The target was the protein annotated as lytic transglycosylase catalytic, from Asticcacaulis.

Target sequence: MIRWKSLVSALGVLLSTGESHAQAPPALARWVEPVREASQRFGVPEDWIYRVMQAESGGQTHLKGQPIRSKVGAMGLMQLMPGTWSDMRRAHNLGADPDDPRDNILAGTAYLRAMFDRFGYPGLFAAYNAGPARYAASLKGETLPAETRAYFKKLVPESQPPVPEVPSLTPSGSGLFAIKRTAEAEGRPKP

Starting nanobody, numbered sequentially along the chain: EVQLVESGGGVVQPGGSLRLSCAASGFILRDRFNYWYRQAAGIERELIASIFTPGLISYVDSVKGRFTISRDNSENTMYLQMNSLRAEDTGLYYCASKEIGSRRDESSKDYWGQGTLVTVSS

Structure prediction before any mutation:
């Protein structure tokens, strides 16, 4: 409760200075509307979505005239593996085209939210890239792949202050906020 | 050795209920994304429910409100509670556990069960 106030704004380091706009490179500017939609829908700060998109695709939908793909088949702006895309789009009623910018951003943000729910900040970013099983193994002492370590370092600069644990990621349905709901609260004047 | 084993399928009348179980061995369910799929005769498997964390569970529209997915991490087992069953729910039900989000992954493995048959008929 009290945290509402303190949060806020300080929500995460970068988040507390989130309006810095340091995060709006020209390559990402055209995606502002779908990023806002995804942030609101899944309770993920826009800044985190931009960080992932920048690292995954640089905001590009095409590479050498073809829809962007990694060597192992990750697709679109948020670089989703085909299975992840398929499951997210069906679960969230998105269209069938993994290269549709809006739907790819929404699907990727749903996945990013799942990584936050399991691992918190900043681990969610490493888990996004390496997958949750490999990231979980690294917490027990296994080494993360070099690609994932480089990816993580790009998304979370070392000098960045710790992120407060109370983000406004999901106003409802979140374990973080479910207790607070006190719906019970509705306390209700029973009808 | 890695295994997913479904159980709980059977024959039930329309309107009835069944609870499916999916027990995992050789890996930890909560470290992966877990799914229920179904396959009617002659049709491709379709995703029907998924669980990523307790706060992120998804269903396709045709089962929303009737089916509930859950997971017991201490038993390393996932469940599908199916209520208000209809004839079109007849099919082979599979659990799956996928490593997703890895961008590097020739070595990624999707794990599948053998399936358990659900028949809804009078």
């Amino acid at each position: 409760m009290i945290r509402w106030k303190s949060l806020v704004s300080a929500l995460g380091v970068l988040l507390s200075t989130g309006e810095s706009h340091a995060q709006a490179p020209p390559a990402l500017a055209r995606w502002v509307e779908p990023v806002r939609e995804a942030s609101q829908r899944f309770g993920v700060p826009e800044d985190w979505i931009y960080r992932v998109m920048q690292a995954e695709s640089g905001g590009q939908t095409h590479l050498k005239g073809q829809p962007i793909r990694s060597k192992v088949g990750a697709m679109g702006l948020m670089q989703l593996m085909p299975g992840t895309w398929s499951d997210m789009r069906r679960a969230h009623n998105l269209g069938a085209d993994p290269d549709d910018p809006r739907d790819n951003i929404l699907a990727g943000t749903a996945y990013l939210r799942a990584m936050f729910d399991r691992f918190g900040y900043p681990g969610l970013f490493a888990a996004y890239n390496a997958g949750p099983a490999r990231y979980a193994a690294s917490l027990k002492g296994e080494t993360l792949p070099a690609e994932t370590r480089a990816y993580f370092k790009k998304l979370v600069p070392e000098s960045q202050p710790p992120v407060p644990e109370v983000p406004s990621l999901t106003p409802s349905g979140s374990g973080l906020f479910a207790i607070k709901r006190t719906a019970e609260a509705e306390g209700r004047p029973k009808p | 050795e890695v295994q997913l084993v479904e159980s709980g399928g059977g024959v039930v009348q329309p309107g009835g209920s069944l609870r499916l179980s999916c027990a995992a061995s050789g890996f930890i369910l909560r470290d992966r994304f877990n799914y229920w799929y179904r396959q009617a005769a002659g049709i491709e498997r379709e995703l029907i429910a998924s669980i990523f964390t307790p706060g992120l569970i998804s269903y396709v529209d045709s089962v929303k409100g009737r089916f509930t997915i859950s997971r017991d991490n201490s038993e390393n087992t996932m469940y599908l509670q199916m209520n208000s069953l209809r004839a079109e729910d007849t099919g082979l039900y599979y659990c799956a556990s996928k490593e997703i989000g890895s961008r590097r992954d020739e070595s990624s493995k999707d794990y599948w069960g053998q399936g358990t048959l659900v028949t809804v008929s009078s």

All structures and effects on binding here are a prediction model's presumably reasonable guesses, and none was measured.

Round 1 changed the binder by D31T, Y35L and E106L. In CDR1, D31 had a backbone hydrogen bond with target A133 and Y35 hydrogen-bonded to target D87, while E106 in CDR3 grazed target V72. Together, these changes were predicted to impair binding and were dropped. The pose shifted, T31 and L106 met target R118 and M81, and L35 had no steady partner. Losing the tyrosine's hydrogen bond may have contributed.

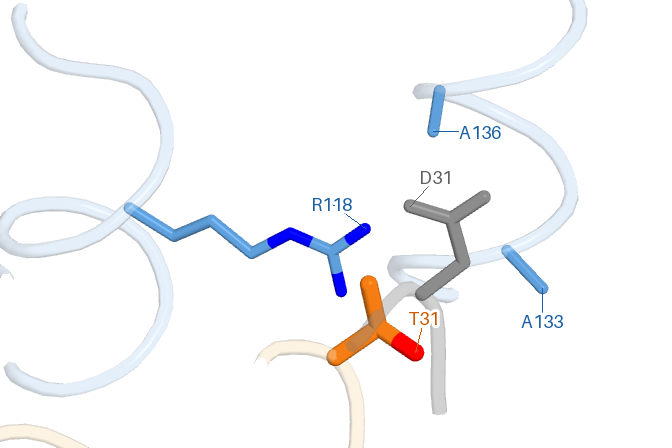
D31T with target R118, A133 and A136, showing the old side chain in gray, the new one in orange and target residues in blue. The close-ups each come from a single predicted structure, whose polar contacts are dashed; some don't hold up in repeat predictions, and the text doesn't count them.

Round 2 tried R30I in CDR1 and E106W, replacing residues that only brushed target R118 and V72, respectively. The variant seemed, in the prediction, to bind far more strongly than the start, and it became the working design. I30 packed against target R118, and W106 against target R134 and P145. Nonpolar side chains probably suited these surfaces better, and removing a positive charge near R118 may also have helped.

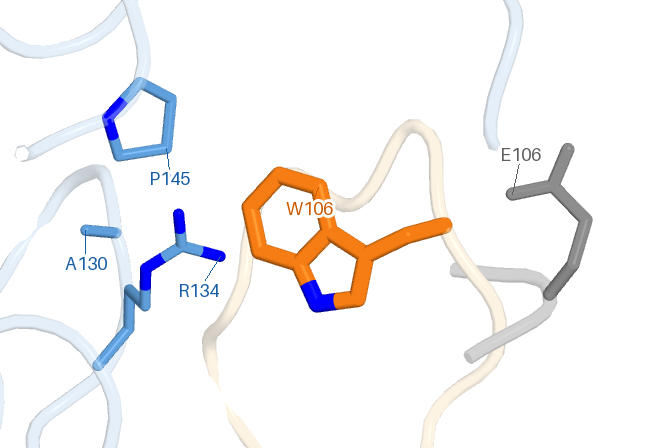
E106W with target A130, R134 and P145, the old binder laid onto the new pose.

Round 3 combined T53S in CDR2 with K98R and R104S in CDR3. By then T53 only grazed target A114, K98 had no steady partner, and R104 brushed target V72. The variant was a better predicted binder than the working design, and all three changes were carried forward. R98 rested on target G83 and S104 on target P145, while S53 made no lasting contact. Binder D31 and I100 gained packing on target P132, although I30 lost its packing on target R118. The smaller side chains may have let the loops settle differently.

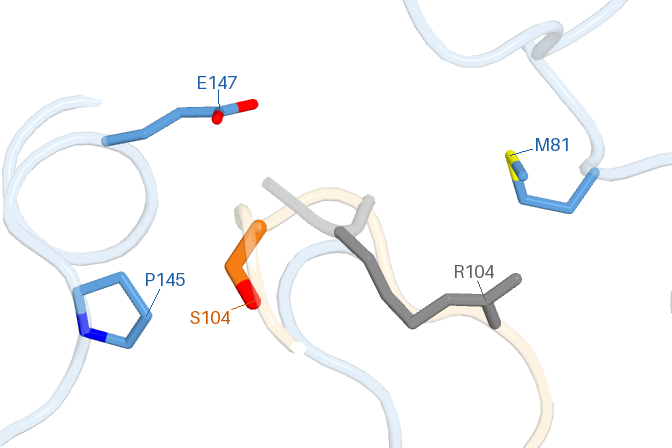
R104S with target M81, P145 and E147.

Round 4 made R98I and R103D. R98 had rested on target G83, while R103 formed a salt bridge with target E56 and a backbone hydrogen bond with target N129. Introduced into the working design, the pair greatly impaired predicted binding. The binder took a different pose, with D103 paired to target R134 and I98 hardly reaching target D87. Reversing the charge that faced target E56 was a likely cause.

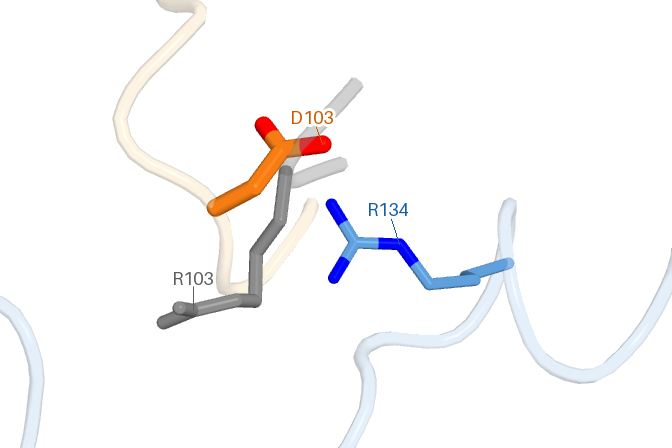
R103D with target R134, the old binder laid onto the new pose.

Round 5 tested G55R, G101P and S102P. G55 had no steady partner, the G101 backbone hydrogen-bonded to target T84, and S102 skimmed target M81 and N129 to G131. It seemed from the model that this variant bound less strongly than the working design. R55 paired with target D117 but sat near the positive target R113, and the prolines packed on target M81 and A130. Repulsion, a stiffer CDR3 or the lost backbone bond could have outweighed those gains.

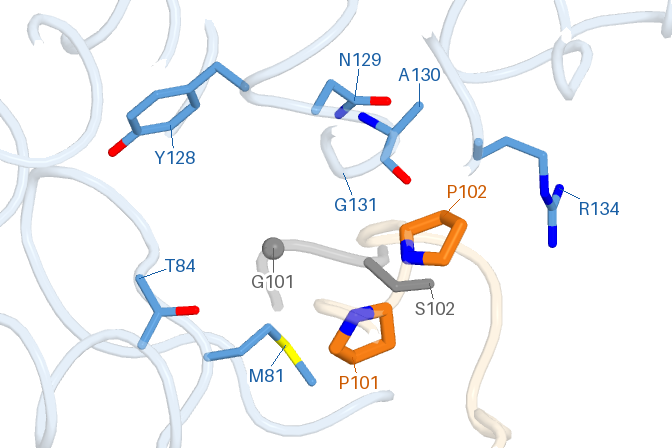
S102P and G101P with target M81, T84, N129 and A130.

Round 6 altered CDR3 with E99L, I100P and D105E. E99 had lain against target A133 and I100 against target Y111 and P132, while D105 had no stable contact. In this binder, the changes were predicted to impair binding severely. P100 kept only target P132, L99 and E105 made glancing contacts, and binder W106 lost its packing on target R134. Proline probably covered the hydrophobic patch less well than isoleucine.

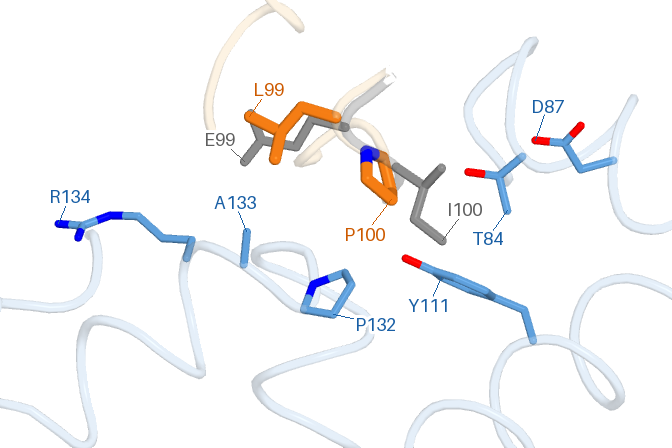
I100P and E99L with target Y111, P132 and A133.

Round 7 introduced F33H and I100S. F33 had packed against target D87 and M88, and I100 against target Y111 and P132. Modelled binding appeared weaker than that of the working design. H33 hydrogen-bonded to target T84 and D87, and S100 to target Y111, but the pose shifted and binder R103 lost its salt bridge with target E56. The new bonds may not have repaid the cost of taking polar groups out of water.

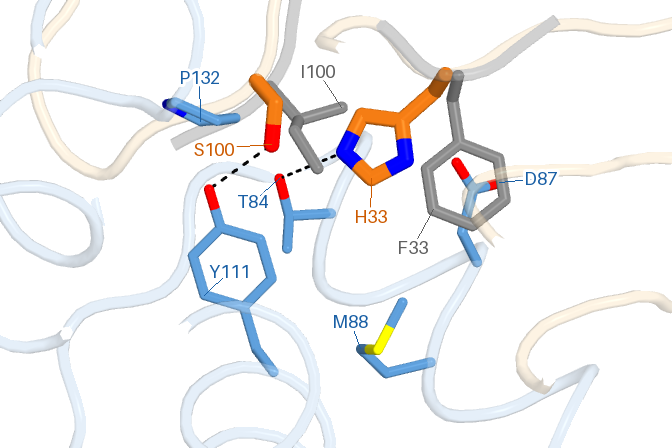
I100S and F33H with target T84, D87, M88, Y111 and P132.

Round 8 tried D31E, S50A and S102R. D31 had a salt bridge with target R118 and packed on target P132 and A133. S50 had no steady partner, and S102 lightly touched the target around N129. The variant was a far worse predicted binder than the working design. In a shifted pose, E31 lay on target A136 without the salt bridge, while A50 and R102 added little. Keeping the charge at binder position 31 was perhaps not enough without aspartate's shorter reach.

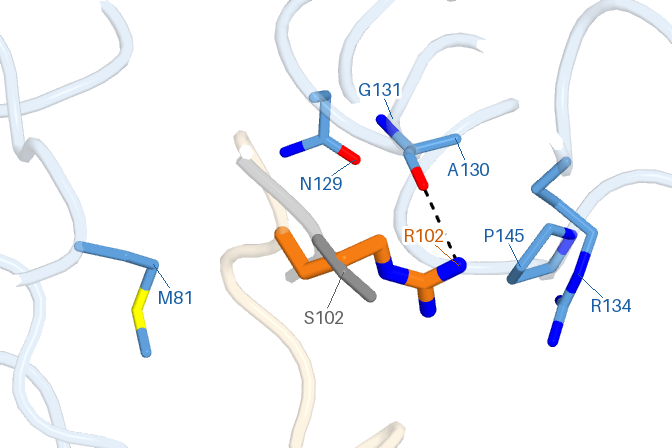
S102R with target M81, N129, A130 and R134.

Round 9 paired D31T with the reversion R98K. D31 had engaged target R118, P132 and A133, and R98 had touched target G83. Once introduced, these changes sharply impaired computed binding. K98 gained a salt bridge with target D87, but T31 held nothing steadily and the pose moved. This suggested that the aspartate had helped to position CDR1.

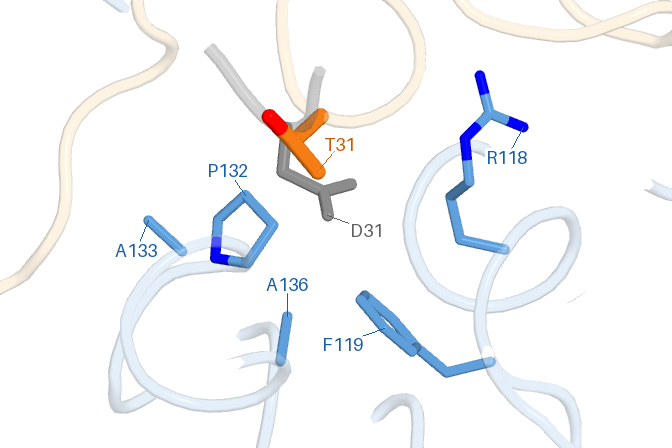
D31T with target R118, P132 and A133.

Round 10 made F33L and F52V. F33 had covered target D87 and M88, and F52 in CDR2 had covered target M115 and P132. The variant seemed to bind far less strongly than the working design in the prediction. No reliable pose emerged, so contacts could not explain the result, though losing both rings plausibly left too little hydrophobic bulk.

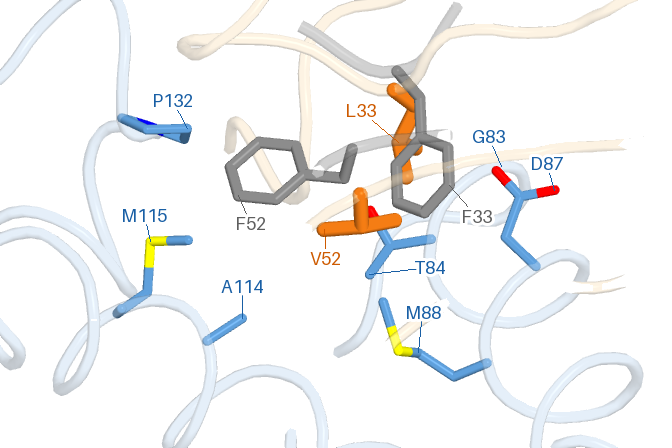
F52V and F33L with target D87, M88, M115 and P132.

Round 11 tested S102E and R103N. S102 had only skimmed the surface, whereas R103 held target E56 and N129. This variant was computed to be a worse binder than the working design. The pose shifted, with E102 grazing target V72, M81 and E147, and N103 grazing target R134. Removing a positive charge and adding a negative one probably suited this acidic area poorly.

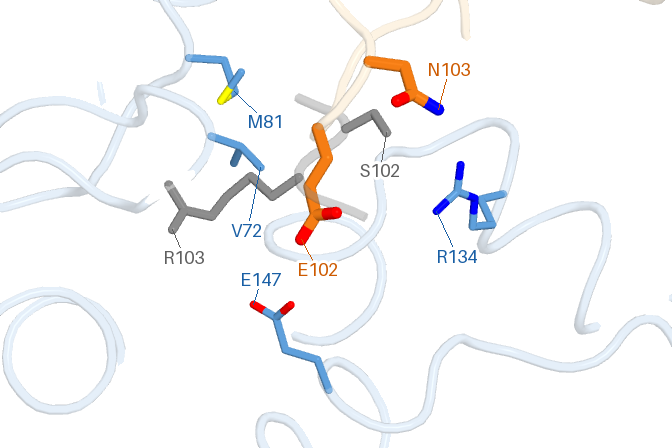
R103N and S102E with target V72, M81, R134 and E147, the old binder laid onto the new pose.

Round 12 applied E99L and I100P alone, at residues that had touched target A133, Y111 and P132. In the working design, the pair impaired predicted binding. P100 again lacked the contact with target Y111, and L99 scarcely reached target A133, so lost packing remained a likely cause. The setback was smaller than in round 6, suggesting that D105E had added a cost there.

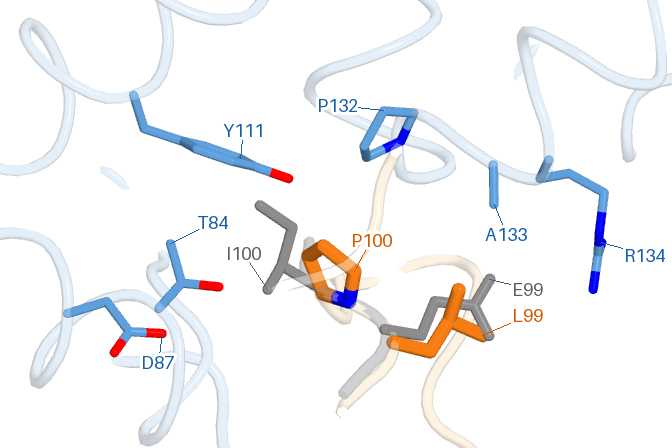
I100P and E99L with target T84, Y111, P132 and A133.

Round 13 combined D31F and S102R. D31 had been paired with target R118, and S102 lay loosely by target M81 and N129 to G131. Predicted binding appeared far weaker than for the working design. F31 spread over target R118, F119, A133 and A136, while R102 stayed peripheral. Packing apparently did not replace the salt bridge, although S102R, also present in round 8, could have shared the blame.

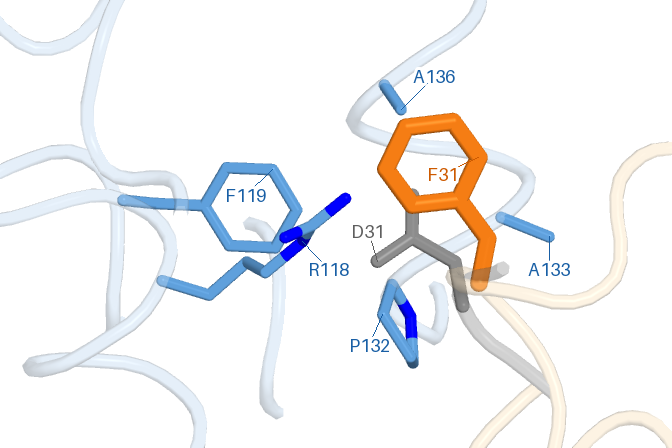
D31F with target R118, F119, A133 and A136.

Round 14 tried S58L and W106L. S58 in CDR2 had sat against target R90 and A91, and W106 against target R134. The result was a worse predicted binder than the working design. L58 kept only target R90, L106 turned to target M81, and in the shifted pose binder R103 lost its bridge to target E56. Either extra bulk at position 58 or loss of the broad ring could have displaced the binder.

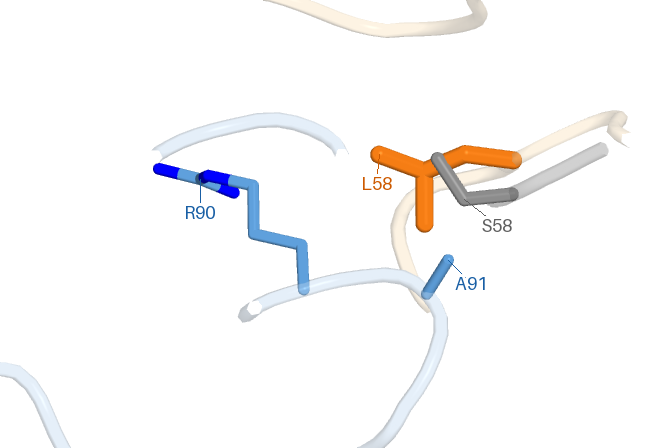
S58L with target R90 and A91.

Round 15 introduced I30V, F33I and S102I. I30 had grazed target R118, F33 packed on target D87 and M88, and S102 brushed the target near A130. These changes had no clear effect on predicted binding and were not kept. I33 retained target D87, V30 and I102 stayed marginal, and binder I100 gained target T84. An aromatic ring at binder position 33 thus seemed dispensable in this combination.

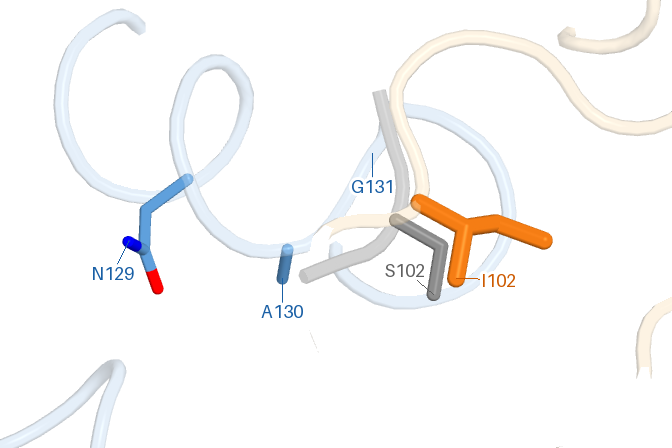
S102I with target N129, A130 and G131.

Round 16 made L56V and S102F. L56 in CDR2 had packed against target M88 and H92, while S102 made only light contacts. The variant seemed, as modelled, to bind about as strongly as the working design, which stayed in place. F102 reached target A130, P145 and E147, but V56 lost target H92, and binder W106 traded target R134 for V72. Gains and losses may have cancelled.

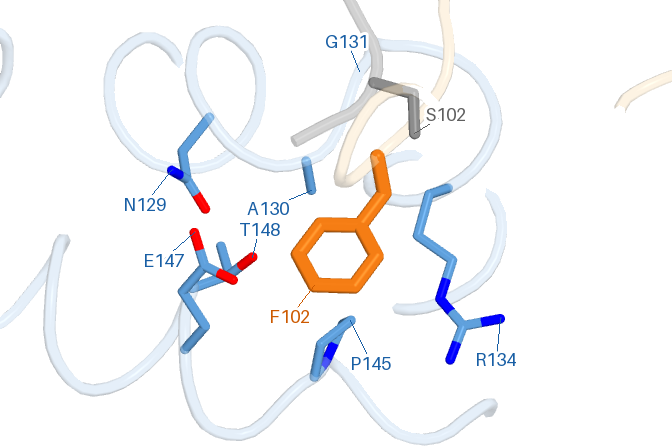
S102F with target A130, R134, P145 and E147.

Round 17 tested D31A and G101N. D31 had bridged to target R118, and the G101 backbone had bonded to target T84. The variant was predicted to be a far worse binder than the working design. Its pose was too uncertain to assign contacts. Loss of the salt bridge and crowding at the glycine's site were both possible reasons.

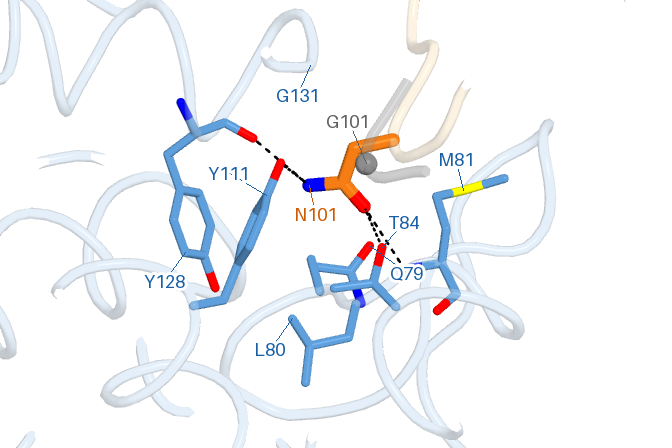
G101N with target Q79, M81, T84 and Y111.

The best design overall came from round 3. It carried R30I, T53S, K98R, R104S and E106W, had a confidently modelled interface, and was predicted to bind far better than the start.

Final sequence: EVQLVESGGGVVQPGGSLRLSCAASGFILIDRFNYWYRQAAGIERELIASIFSPGLISYVDSVKGRFTISRDNSENTMYLQMNSLRAEDTGLYYCASREIGSRSDWSSKDYWGQGTLVTVSS

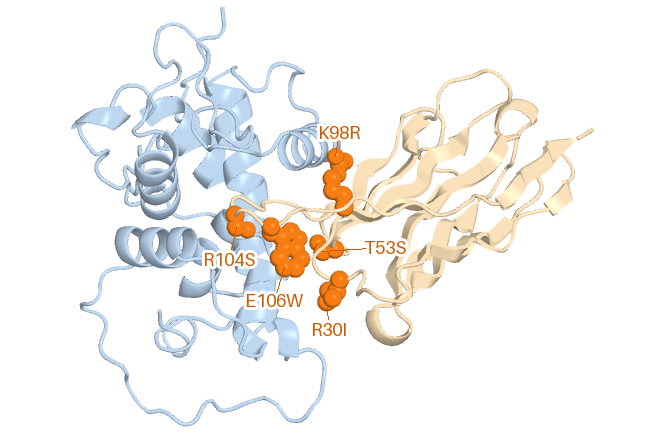
The final complex, with the target pale blue, the binder pale orange and side chains that differ from the start as orange spheres.

The predictions favored a hydrophobic center with two charge pairs: binder D31 with target R118, and binder R103 with target E56. In the center, binder F33, F52, L56 and I100 covered target M88, Y111, M115 and P132, while binder Y35 and G101 hydrogen-bonded to target D87 and T84. The favored binder also had small serines at 58 and 104 and a broad tryptophan at 106. It tolerated isoleucine at 33, valine at 30 and 56, and isoleucine or phenylalanine at 102. Because every round bundled changes, these preferences remained inferences. The predictions argued against replacing binder D31 or R103, putting proline at 100 to 102 or a charge at 102, shrinking both central phenylalanines at once, and trading central hydrophobic packing for polar contacts.